# Substitutions in an antibody Fv against a Bacillales EthD domain-containing protein

Target, EthD domain-containing protein: MAKFIVLYEEPNDKDGFEKHYMDVHIPLVNELPDIKRTSLDRVVNADNAKSAFYLHVEIEYEDLATLNASLSSPAGQKVKEDAVNLAPFLQAPPQILITD

Starting Fv, numbered sequentially along each chain: VH: QVQLQESGPGLVKPSETLSLTCAVSGYSISSGYLWGWIRQPPGKGLEWIGSIYFTGSAYYNPSLKSRVTISVDTSKNQFSLKLSSVTAADTAVYYCAGAKVLGGSKINWGQGTLVTVSS VL: QSVLTQPPSVSAAPGQKVTISCSGSSSNIGKRHVSWYQQLPGTAPKLLIYDNDERASGIPDRFSGSKSGTSATLGITGLQTGDEADYYCGTSEPHTPGVFGGGTKLEIK

All structures and binding changes described here were computed, not observed in experiments.

## Trial 1: VL P94K

VL Pro94, in CDR-L3, only grazed target Glu31. The P94K variant's predicted affinity increased, making it the running best. Lysine lay against target Pro27 on a helix. Either that contact or a loop freed from proline's constraint may have helped.

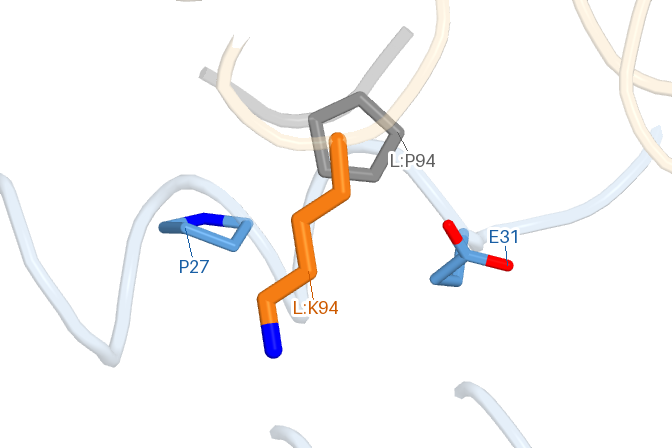
VL P94K near target Pro27 and Glu31, with the old side chain gray, the new one orange and target residues blue. Only one of the repeated predictions is pictured each time, with dashes for its possible hydrogen bonds; the description keeps to bonds found in a majority of the models.

## Trial 2: VL H33Q

VL His33, in CDR-L1, hydrogen-bonded to the backbone of target Ile35 and rested against Lys36. Under H33Q, computed affinity went down sharply. Glutamine bonded to both target residues' backbones, and VH Thr55 reached target Met22, but this apparently could not replace the ring's packing.

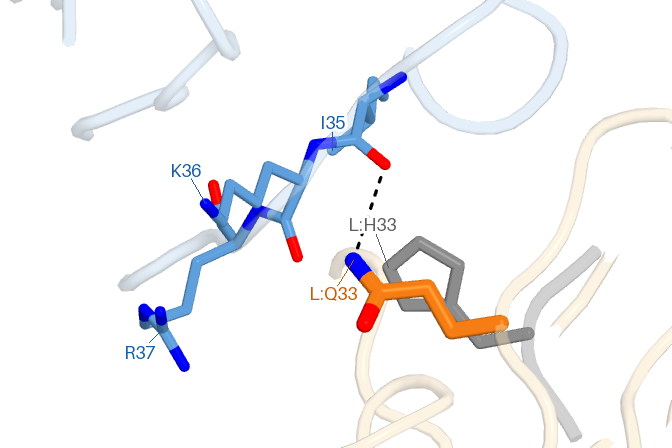
VL H33Q beside target Ile35, Lys36 and Arg37.

## Trial 3: VH L102F

VH Leu102, in CDR-H3, touched target Ile26, Val29 and Thr38, and its backbone hydrogen-bonded to Thr38. L102F was predicted to impair binding severely. Phenylalanine also reached target Ser39, Leu40 and Val57 but lost the hydrogen bond, suggesting that its bulk displaced the loop.

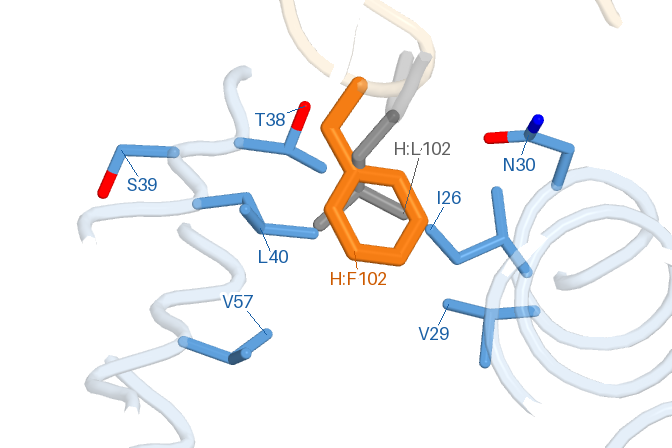
VH L102F among target Ile26, Val29, Thr38, Ser39, Leu40 and Val57.

## Trial 4: VH S57P

VH Ser57, in CDR-H2, hydrogen-bonded to target Lys19 and Asp23. When S57P was applied, modelled binding weakened greatly. Proline, lacking a hydroxyl, lost both bonds and leaned on target Met22. New hydrogen bonds formed elsewhere, but VH Ser30 and Phe54 lost their contacts, so the damage probably included a shift in pose.

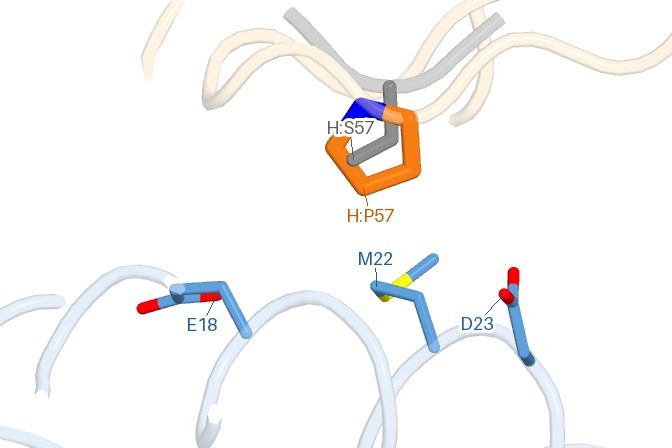
VH S57P near target Glu18, Met22 and Asp23, with the old binder laid onto the new pose.

## Trial 5: VL H95V

VL His95, in CDR-L3, sat against target Pro27. With H95V installed, the Fv was predicted to be a far inferior binder. No reliable pose emerged, although a short, branched side chain could plausibly fail to cover the target proline.

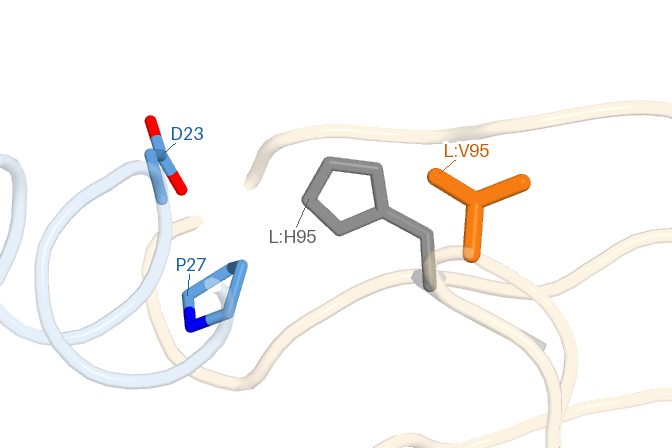
VL H95V near target Asp23 and Pro27, with the variant laid onto the earlier design's pose.

## Trial 6: VL H95Y

Tyrosine next replaced the same VL histidine beside target Pro27. The H95Y variant's predicted affinity decreased steeply, and its placement was also uncertain. A ring alone was apparently insufficient, so histidine's particular size or polarity may matter.

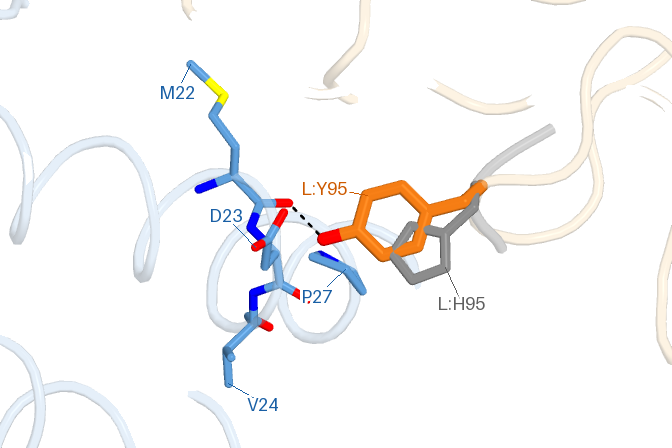
VL H95Y near target Met22, Asp23, Val24 and Pro27.

## Trial 7: VH G32Y

VH Gly32, in CDR-H1, made only slight contact with target Leu40 and Arg42. Under G32Y, computed affinity went up, and the substitution joined VL P94K in the running best.

Tyrosine nestled among target Glu18, Tyr21, Met22, Leu40, Arg42 and Leu55, hydrogen-bonding to Glu18 and Arg42. VH Leu102 also gained contact with target Asn30. The ring probably filled a vacant hollow between helix and strands while satisfying its charged rim.

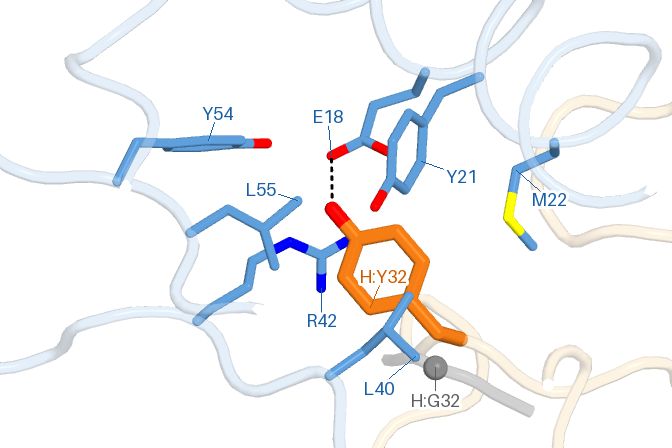
VH G32Y among target Glu18, Tyr21, Met22, Leu40, Arg42 and Leu55.

## Trial 8: VH F54Y

VH Phe54, in CDR-H2, lay across target Glu18 and Met22. F54Y made essentially no difference to predicted binding and was not kept. Tyrosine preserved both contacts and hydrogen-bonded to Glu18, a bond that may merely have replaced one to water.

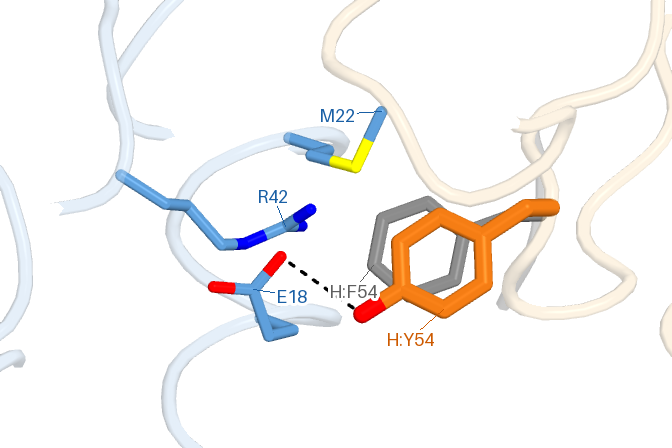
VH F54Y beside target Glu18, Met22 and Arg42.

## Trial 9: VH Y53P

VH Tyr53, in CDR-H2, touched target Met22. When Y53P was applied, modelled binding strengthened, and the running best took on this substitution too.

Proline still touched Met22, now joined by VH Thr55, and VL His33 met target Lys36. Meanwhile, VL Lys94 lost target Pro27 and VL His95 lost target Asp23. These mixed changes offered no clear explanation, though proline may have stiffened the loop in a useful shape.

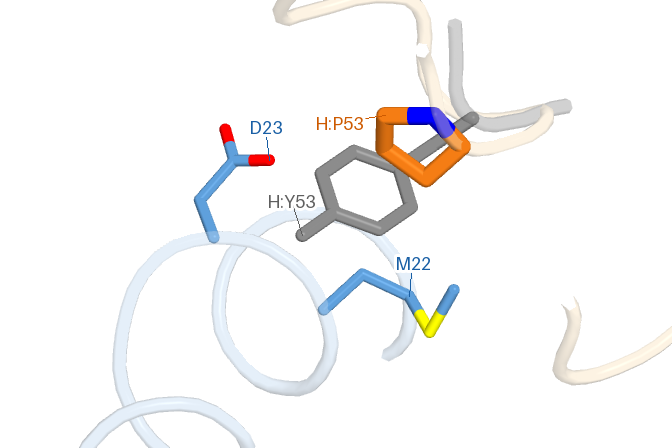
VH Y53P beside target Met22 and Asp23.

## Trial 10: VH F54I

VH Phe54 still covered target Glu18 and Met22. With F54I installed, the Fv was expected to be a much poorer binder. It could not be placed with confidence. Isoleucine is hydrophobic too, but perhaps lacked the flat face needed against this helix.

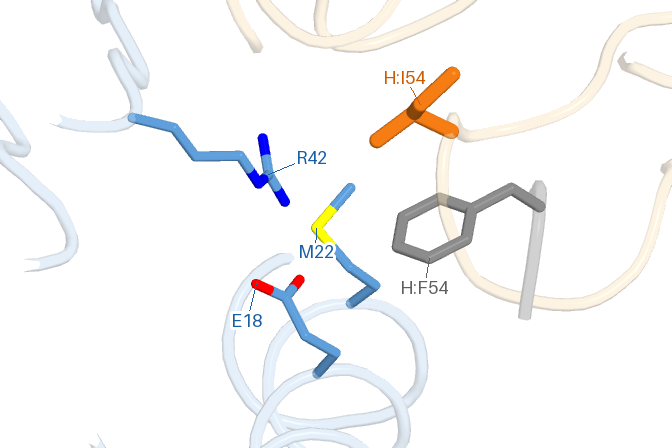
VH F54I near target Glu18, Met22 and Arg42.

## Trial 11: VH Y32R

VH Tyr32 filled the hollow around target Tyr21 and Leu55 and bonded to Glu18 and Arg42. The Y32R variant's predicted affinity decreased. Arginine formed a salt bridge with target Glu18 and touched Met22 and Leu40, but lost Tyr21, Arg42 and Leu55. VH Ser30, Pro53 and Leu102 also lost contacts. Charge pairing seemed a poor trade for aromatic packing.

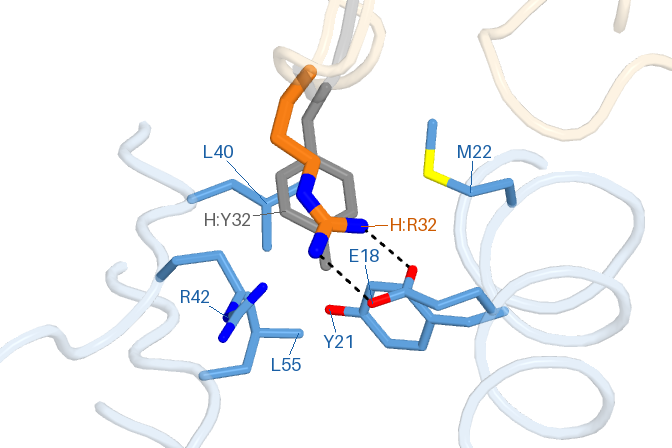
VH Y32R among target Glu18, Tyr21, Met22, Leu40, Arg42 and Leu55.

## Trial 12: VH F54Y

VH Phe54, against target Glu18 and Met22, was again changed to tyrosine, now alongside VH Pro53. Under F54Y, computed affinity held about steady, and phenylalanine stayed. Tyrosine touched and hydrogen-bonded to Glu18 but lost Met22, changes that may have offset each other.

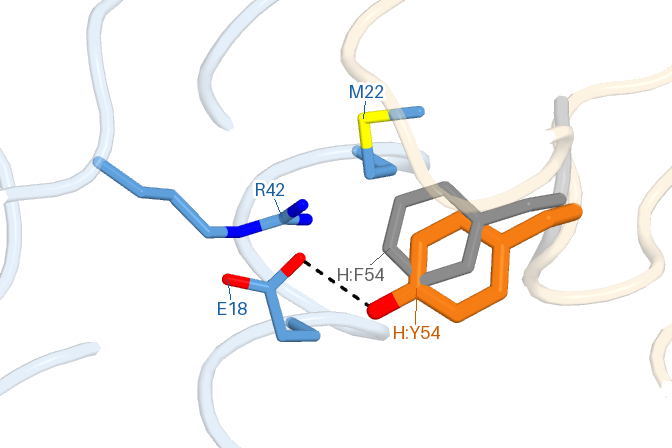
VH F54Y near target Glu18, Met22 and Arg42.

## Trial 13: VH Y32G

This substitution returned VH Tyr32, wedged between target Glu18, Met22, Leu40 and their neighbors, to glycine. Y32G was predicted to impair binding greatly. Glycine only brushed target Met22, Leu40 and Arg42, and VH Leu102 lost target Asn30. The reversal supported the idea that the hollow needs filling.

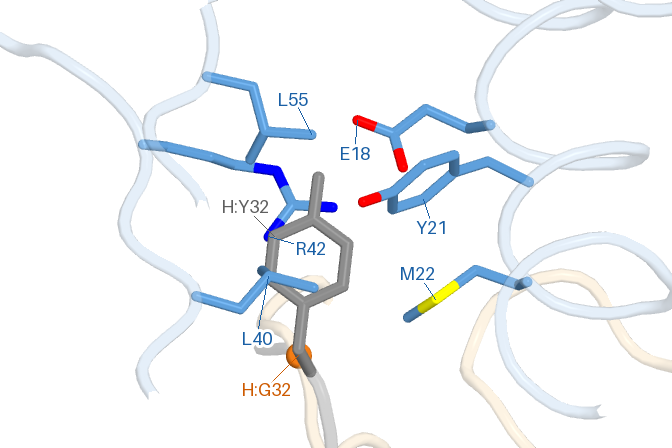
VH Y32G among target Glu18, Tyr21, Met22, Leu40, Arg42 and Leu55.

## Trial 14: VH L102K

VH Leu102 contacted target Ile26, Val29, Asn30, Thr38 and Leu40, with its backbone bonded to Thr38. When L102K was applied, modelled binding weakened drastically. No dependable pose was found, but burying a charge in this largely hydrophobic patch would likely be costly.

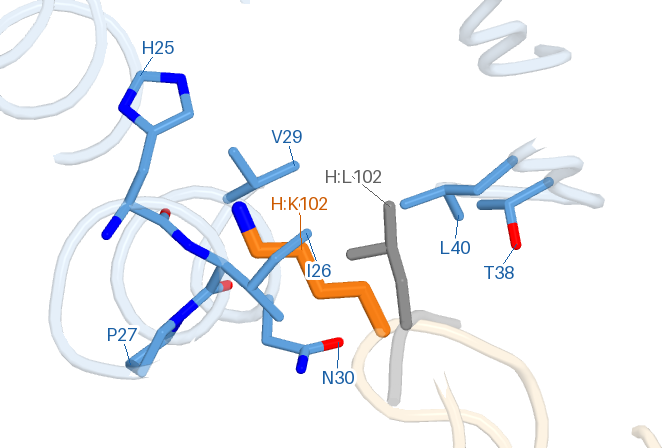
VH L102K near target Ile26, Val29, Asn30, Thr38 and Leu40, with the variant laid onto the earlier design's pose.

## Trial 15: VL K94E

VL Lys94 by now only skimmed target Glu31. With K94E installed, the Fv was predicted to be a roughly equivalent binder, and lysine was retained. Glutamate made no lasting target contact. This tolerance of charge reversal suggested that the earlier P94K gain owed little to positive charge.

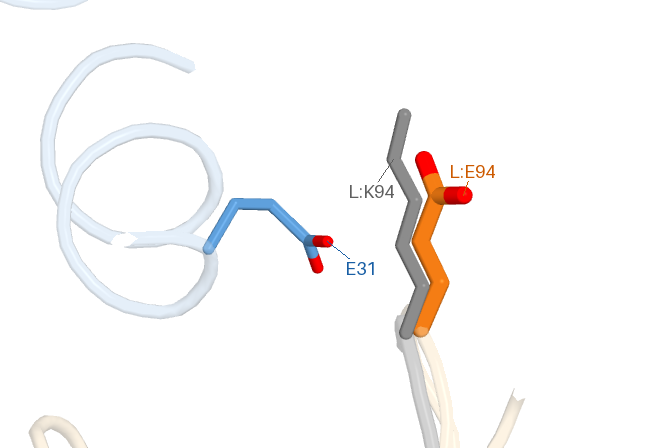
VL K94E near target Glu31.

## Trial 16: VL H33E

VL His33 still bonded to the backbone of target Ile35 and lay against Lys36. The H33E variant's predicted affinity decreased sharply, and its pose was unresolved. Despite the nearby target lysine, glutamate probably failed because it has no ring and cannot normally donate a hydrogen bond to a backbone carbonyl.

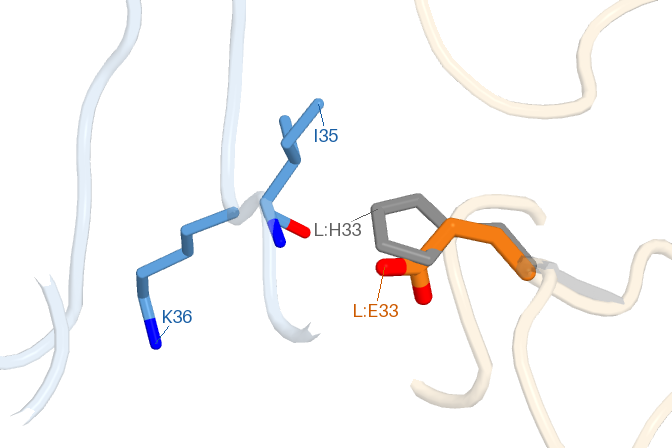
VL H33E near target Ile35 and Lys36, with the variant laid onto the earlier design's pose.

## Trial 17: VH F54M

VH Phe54 remained against target Glu18 and Met22. Under F54M, computed affinity went down. Methionine left both and merely grazed target Arg42. VH Ser57 gained a backbone bond to target Asp23, but VH Ser30, Tyr32 and Thr55 each lost a contact. A flexible chain apparently could not brace the region as a ring did.

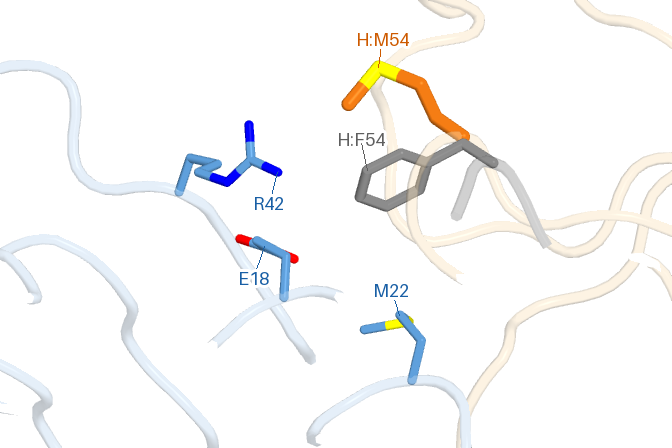
VH F54M near target Glu18, Met22 and Arg42.

## The overall best design

The best design combined VL P94K, VH G32Y and VH Y53P. It was predicted to bind far better than the starting Fv, with a confidently modelled interface.

Final Fv: VH: QVQLQESGPGLVKPSETLSLTCAVSGYSISSYYLWGWIRQPPGKGLEWIGSIPFTGSAYYNPSLKSRVTISVDTSKNQFSLKLSSVTAADTAVYYCAGAKVLGGSKINWGQGTLVTVSS VL: QSVLTQPPSVSAAPGQKVTISCSGSSSNIGKRHVSWYQQLPGTAPKLLIYDNDERASGIPDRFSGSKSGTSATLGITGLQTGDEADYYCGTSEKHTPGVFGGGTKLEIK

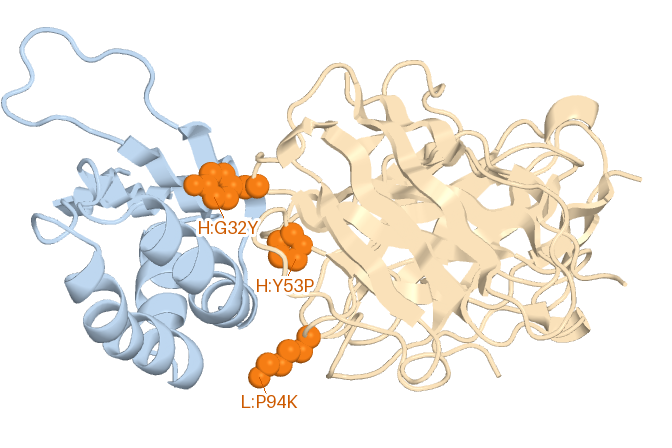
The final complex, with the target pale blue, the binder pale orange and side chains that differ from the start as orange spheres.

## What this target wants

The predictions favor an interface carried by aromatic and hydrophobic side chains around target Met22, Ile26 and Leu40. VH position 32 did best with tyrosine, which combined packing with hydrogen bonds to target Glu18 and Arg42. VH 54 preferred an aromatic ring, and VH 102 preferred leucine to a bulkier or charged residue. Proline suited VH 53 but not VH 57, where serine bonded to target Lys19 and Asp23.

They also favor keeping VL His33 by target Ile35 and Lys36, and VL His95 by target Pro27, while VL 94 accepted either charge. The VH Val101 and Gly103 backbone bonds to target Asn30 were present in the final model but never tested. So were the salt bridges from VL Lys31 and Arg32 to target Glu31, and from VL Glu54 to target Arg37.

In these models, the changes to avoid were emptying the hollow at VH 32, putting charge into hydrophobic sites, and giving up a well-seated ring for an extra polar contact.